Designing a minibinder for an archaeal DUF1801 protein

This site on an archaeal DUF1801 domain-containing protein mixes aromatic and methionine side chains with positive charges and glycine-containing loops. A binder has to cover the greasy parts without stripping water from polar groups and leaving them unpartnered. The structures here are computed, and every verdict on binding likewise comes from calculation, not experiment.

Target sequence: MLRRLRRTIQAAAPDAEEVLSYGMPAFRQRRILVYFAAFKDHCSLFVGSAGVRRQFSAELGPFMTGKGTARFTPDRPLPARLVTRIVKARVAEIAVRRAT

Starting binder, a helical protein of 94 residues: SKSPIDQLFDALFEIFLAGGELDAEMIRALGLQLARDGFGPPEESIRVIARLARELEGYALPPSASEAERRRAFARFRARQAPWLEEVRRRAQQ

Each trial makes one or more replacements in the parent, the best binder so far, and is judged against it.

Trial 1. What follows from R89K, at a position in binder helix 4 with no steady target contact?

Prediction: The replacement is predicted to be harmless, and the parent stays. Lysine also makes no steady contact, so this exchange of positive side chains probably goes unnoticed by the target.

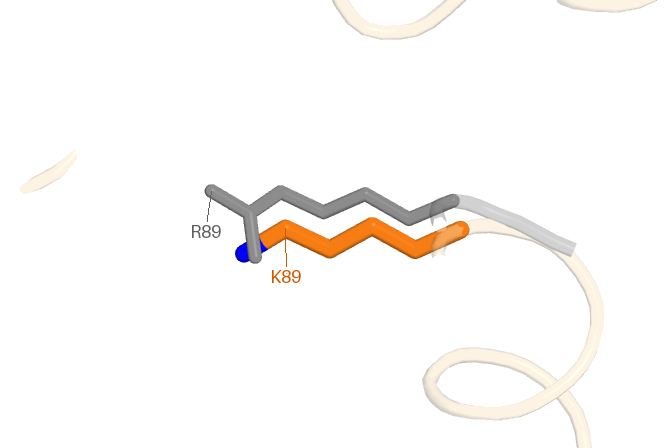
R89K, with the old side chain gray and the new one orange; target residues, blue in close-ups, are too distant to be drawn here. Here and below, any dashes link polar atoms that lie close in one sampled model; the text counts only contacts that most of the models share.

Trial 2. Binder E57 forms a salt bridge with target K67, while L22 in the binder's first loop and S45 in helix 3 have no lasting target contacts. How does L22P/S45A/E57A fare?

Prediction: The set is predicted to boost binding and becomes the parent. None of the new residues holds a contact, but binder E14 gains a hydrogen bond to the backbone of target I32. Proline may stiffen the loop usefully, though no single replacement can be credited.

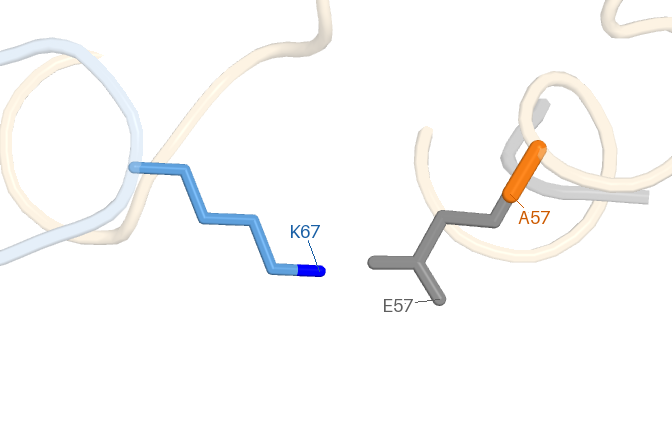
E57A, shown with target K67.

Trial 3. A11 in binder helix 1 just grazes target S21, Y22 and Y35. What does A11K do?

Prediction: It is predicted to be very harmful and is dropped. Lysine hydrogen-bonds to target S21 and presses against S21, Y22, M24 and Y35. However, binder E14 loses its bonds to target R31 and I32, and binder L17 loses a backbone hydrogen bond to target R97. The long side chain probably pushes helix 1 out of position.

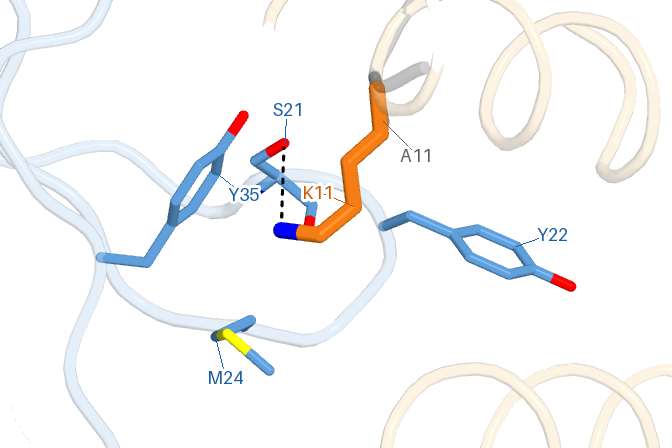
A11K among target S21, Y22, M24 and Y35.

Trial 4. A29 in binder helix 2 rests against target M24. What is expected of A29I?

Prediction: This replacement is predicted to be helpful and is carried forward. Isoleucine keeps target M24 and reaches F39 and F46. Covering more of this hydrophobic patch apparently outweighs the contacts lost at binder E14, A18 and D23.

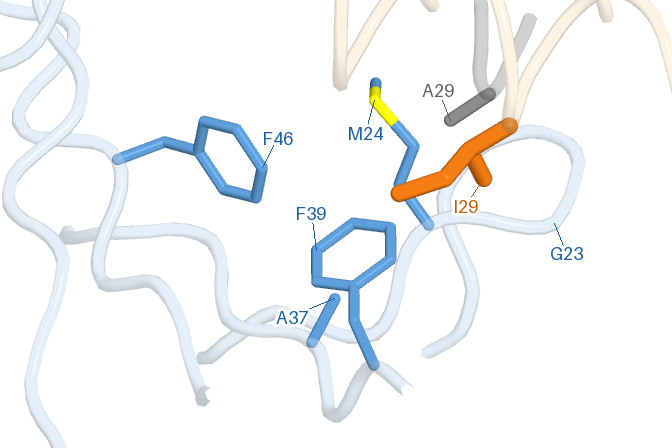
A29I with target G23, M24, A37, F39 and F46.

Trial 5. Binder A18, ending helix 1, shares a backbone hydrogen bond with target A50, and binder L30 in helix 2 lies against target Y22 and M24. How does A18W/L30I compare?

Prediction: Binding is predicted to be about unchanged, so the parent stands. Tryptophan spreads over target I32, Y35, F46, V47 and G48, while isoleucine keeps leucine's partners. The bond to target A50 disappears, as does packing by binder E14 and E21, so gains and losses may cancel.

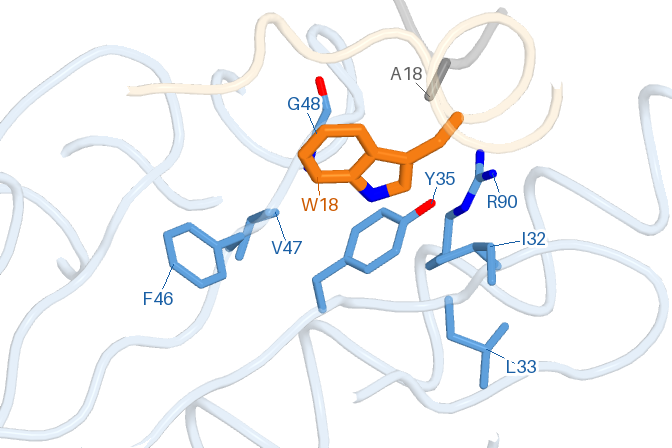
A18W with target I32, L33, Y35, F46, V47, G48 and R90.

Trial 6. Along binder helix 2, I29 touches target M24, F39 and F46, L30 touches target Y22 and M24, and L34 touches target Y22. What comes of I29M/L30Y/L34Q?

Prediction: The combination is predicted to be harmless but is not adopted. Methionine lets go of target F46, tyrosine keeps leucine's partners, and glutamine only brushes target Y22. Contacts regained by binder E14, A18 and D23 may compensate.

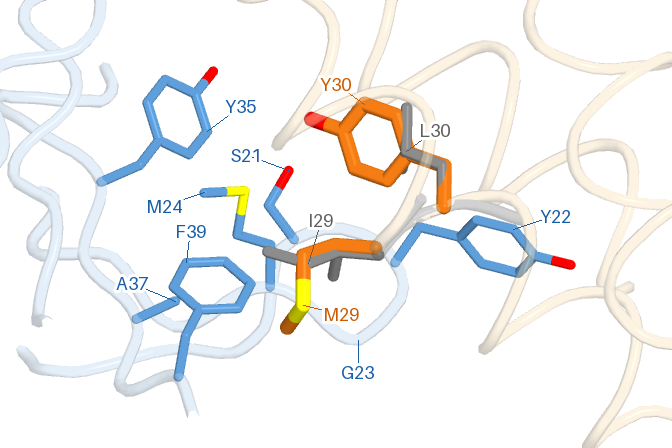
I29M/L30Y with target residues including Y22, M24, Y35 and F39.

Trial 7. In the binder's first loop, E21 forms a salt bridge with target K67 and D23 hydrogen-bonds to target T69; in helix 2, Q33 lies against target Y22 and G23. What does E21M/D23E/Q33S do?

Prediction: It is predicted to diminish binding sharply and is discarded. Methionine trades the salt bridge for contact with target F46, glutamate finds no steady partner, and serine bonds to the backbone of target Y22. Binder E25 loses target F39 and H42, and binder M26 loses target M24. This suggests a disturbance spreading into helix 2, with no single replacement identifiable as the cause.

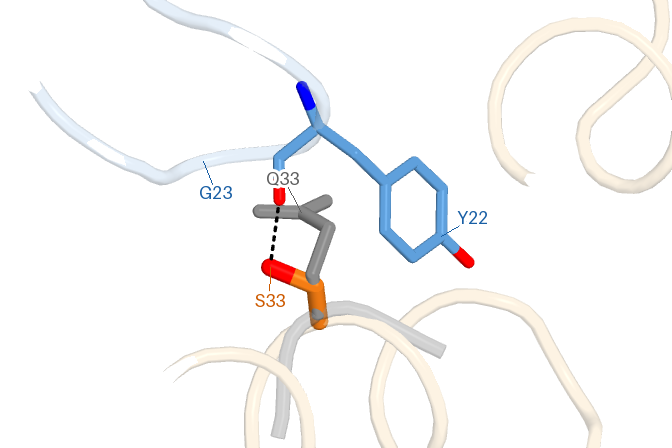
Q33S beside target Y22 and G23.

Trial 8. D37 in binder helix 2 both hydrogen-bonds to target Y22 and nestles against it. How does D37N fare?

Prediction: The replacement is predicted to be harmful, so aspartate stays. Asparagine keeps the hydrogen bond but loses the packing. A charged carboxylate may be a better partner for the tyrosine hydroxyl than a neutral amide.

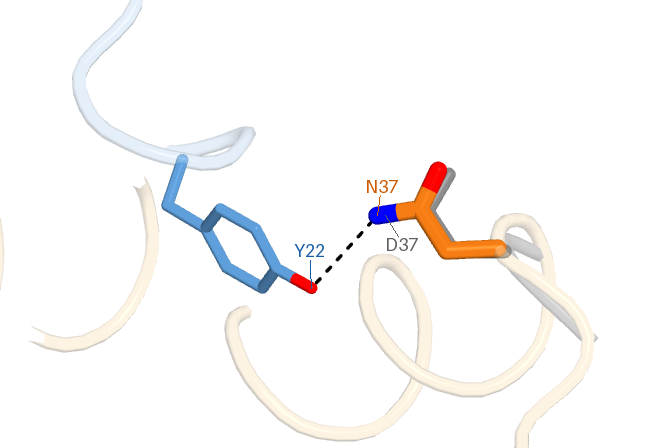
D37N beside target Y22.

Trial 9. Binder A18 bonds through its backbone to target A50, and G20 in the following loop lightly touches target G48 and R53. What follows from A18L/G20W?

Prediction: The pair is predicted to be neutral, leaving the parent in place. Both new side chains reach target Y35 and G48, with leucine adding S49 and tryptophan F46 and G68. That extra burial probably just offsets losing the bond to target A50, binder E21's salt bridge and binder M26's contact with target F46.

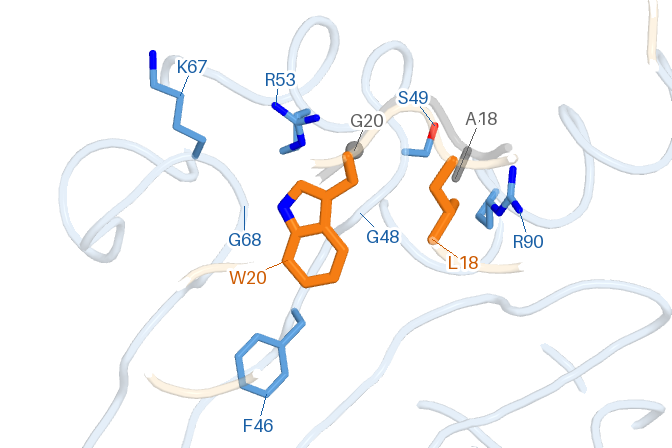
A18L/G20W with target residues including F46, G48, S49 and G68.

Trial 10. Binder E14 in helix 1 pairs with target R31 and touches I32, binder D23 bonds to target T69, and binder L34 leans on target Y22. What is expected of E14K/D23T/L34A?

Prediction: This set is predicted to be severely harmful and is rejected. The binder cannot be placed reliably on the target, so its new contacts are unknown. Repulsion between the new lysine and target R31 is plausible, but the other replacements may contribute.

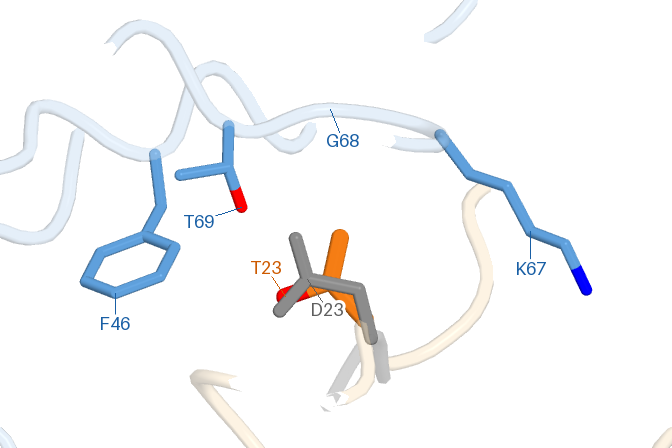
D23T, laid onto the parent's pose, with target F46, K67, G68 and T69.

Trial 11. Binder R89 in helix 4 still lacks a steady target contact. What does R89K do in the present parent?

Prediction: Again it is predicted to be harmless and is not kept. Lysine has no lasting partner. Binder E14 regains its hydrogen bond to target I32, a change that contacts at position 89 do not explain.

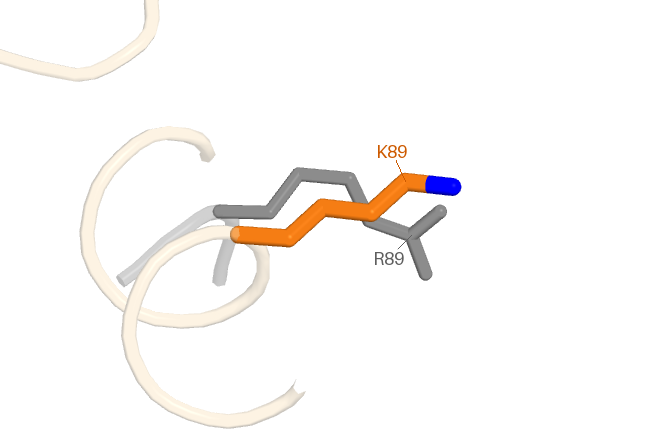
R89K, with no target residue near enough to be drawn.

Trial 12. Binder loop residue G19 skims target G48, A50 and R53. In helix 2, binder M26 sits against target M24, Y35 and F46, and binder D37 bonds to target Y22. How does G19A/M26L/D37T compare?

Prediction: Together they are predicted to diminish binding greatly, and the parent stays. Alanine grazes only target R53, leucine misses target Y35, and threonine loses the bond to target Y22. Binder A18 also loses its backbone bond. Shorter reach and a less flexible loop may add to the cost of removing D37.

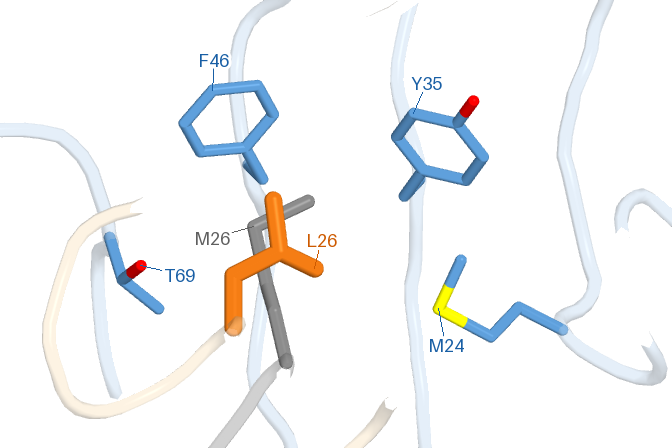
M26L with target M24, Y35, F46 and T69.

Trial 13. E25 in binder helix 2 forms a salt bridge with target R71, hydrogen-bonds to H42 and S44, and touches F39 and F46. With binder D37 bonded to target Y22, what comes of E25D/D37S?

Prediction: The pair is predicted to be harmful and is set aside. Aspartate keeps all of glutamate's partners, but serine hardly reaches target Y22, and binder L34 loses that ring too. Given D37N, position 37 is the likelier cause, though E25D is not tested alone.

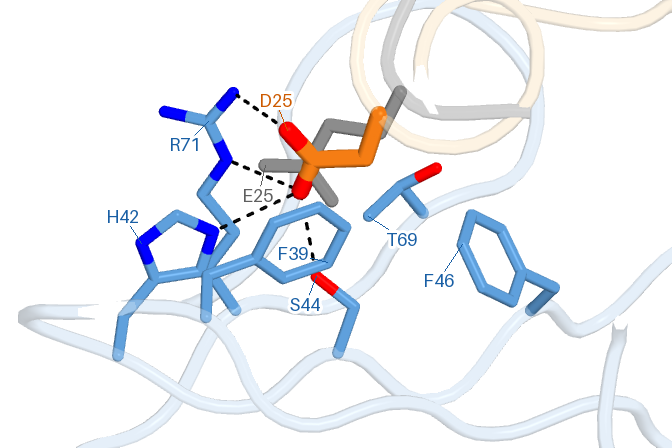
E25D with target F39, H42, S44, F46, T69 and R71.

Trial 14. L17 in binder helix 1 rests on target R31, and binder D23 hydrogen-bonds to target T69. What does L17A/D23E do?

Prediction: It is predicted to boost binding and gives the new parent. The alanine backbone bonds to target R97. Glutamate lies along target G66 and K67, keeps a bond to T69, and hydrogen-bonds to the backbone of K67, G68 and T69. Its extra length probably brings the carboxylate within reach of that loop's amides. Neither replacement is isolated, however, and D23E finds no such contacts in trial 7, so its surroundings seem to matter.

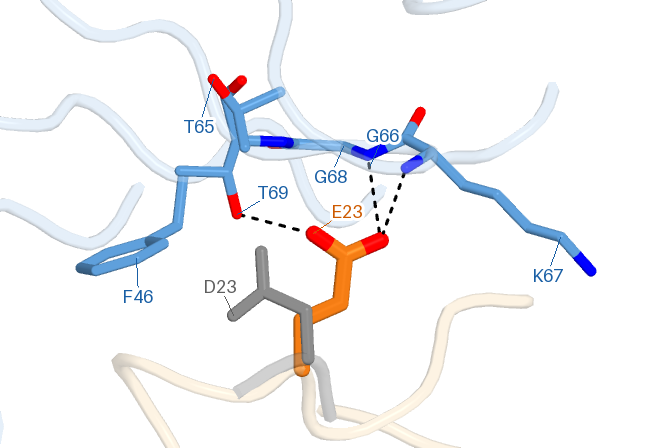
D23E with target F46, T65, G66, K67, G68 and T69.

Trial 15. E67 in binder helix 4 forms a salt bridge with target R31. What follows from the charge reversal E67K?

Prediction: The reversal is predicted to be harmless, and the parent is retained. Lysine gives up the bridge and only brushes target R97 and R98. The bridge seems dispensable, perhaps because binder E14 also pairs with target R31.

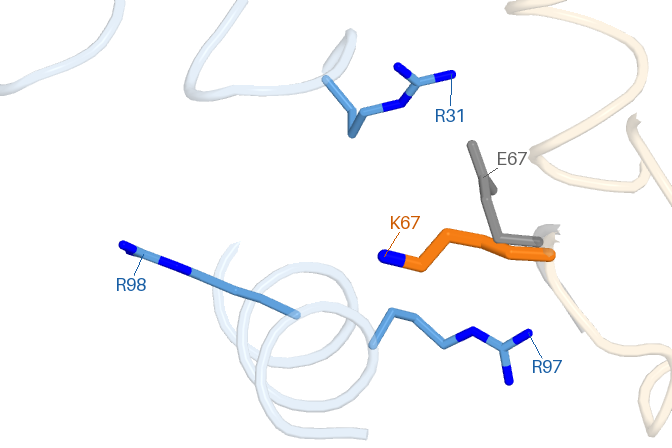
E67K with target R31, R97 and R98.

Trial 16. P63, in the loop before binder helix 4, makes glancing contact with target R97. How does P63K fare?

Prediction: Little change in binding is predicted, and proline stays. Lysine lies against target R54 despite their like charges. Packing may offset the repulsion, or water may screen it.

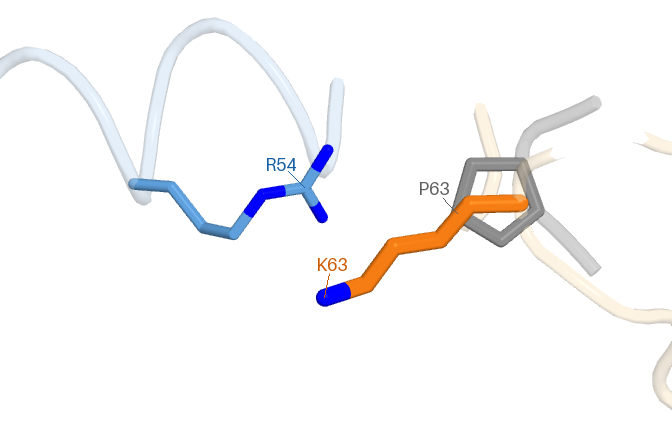
P63K beside target R54.

Trial 17. In binder helix 1, I5 has no steady target contact and I15 touches target Y35, while binder E23 grips the target backbone from K67 to T69. What is expected of I5R/I15V/E23D?

Prediction: The set is predicted to diminish binding and is not kept. Arginine makes no steady contact, and valine retains target Y35. Aspartate touches target F46 and bonds to T69 but loses the backbone bonds, while binder E25 and I29 lose target F46. This fits a benefit from glutamate's reach, although the helix 1 replacements may share the blame.

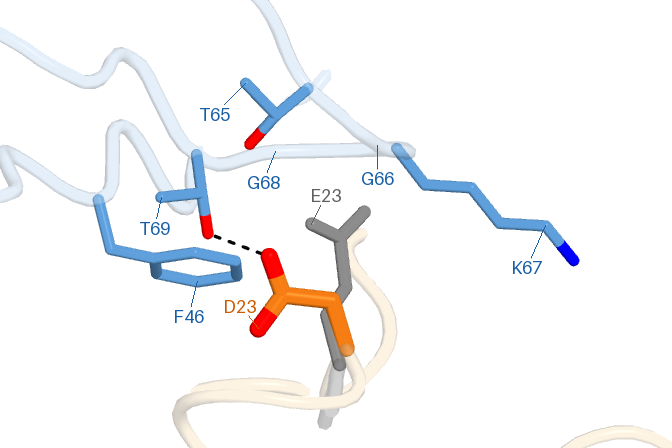
E23D with target F46, T65, G66, K67, G68 and T69.

The best design is the one from trial 14, carrying L17A/L22P/D23E/A29I/S45A/E57A. It is predicted to bind far better than the starting binder, and its interface is modelled with confidence.

Final sequence: SKSPIDQLFDALFEIFAAGGEPEAEMIRILGLQLARDGFGPPEEAIRVIARLARELAGYALPPSASEAERRRAFARFRARQAPWLEEVRRRAQQ

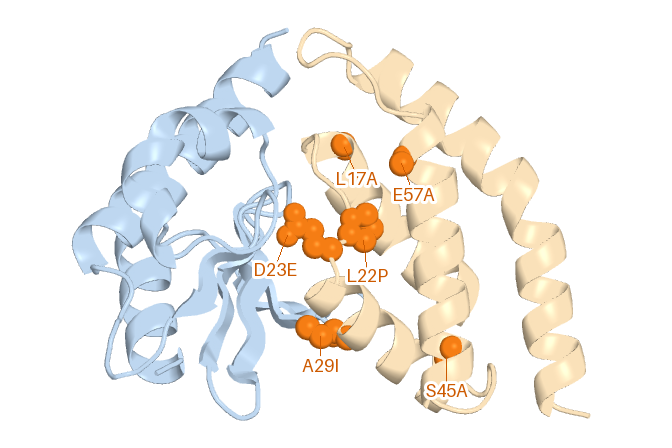
The whole final complex, with the target pale blue, the binder pale orange and side chains that differ from the start as orange spheres.

The predictions favor a hydrophobic center, with binder I15, M26, I29 and L30 covering target Y22, M24, Y35, F39 and F46. Isoleucine over alanine at 29 is the one gain traced to a single replacement. Binder Q7, L8, Q33 and L34 surround target Y22, whose partner at binder position 37 is preferably aspartate.

Around that center, they favor well-placed acidic side chains: binder E14 for target R28 and R31, binder E25 for target H42, S44 and R71, and binder E21 and E23 for the loop around target K67. Small binder residues at 17, 18 and 20 supply backbone hydrogen bonds, and added bulk at 18 and 20 brings no predicted gain. These preferences rest on contacts and combined replacements, so they are less certain. Binder positions 63, 67 and 89 tolerate lysine.

The predictions argue against lysine at the closely fitting position 11 and against replacing D37, and more tentatively against reversing the charge at 14 or shortening the side chains at 23 and 26. Extra contacts alone are a poor guide, since a side chain that gains them can cost its neighbors theirs.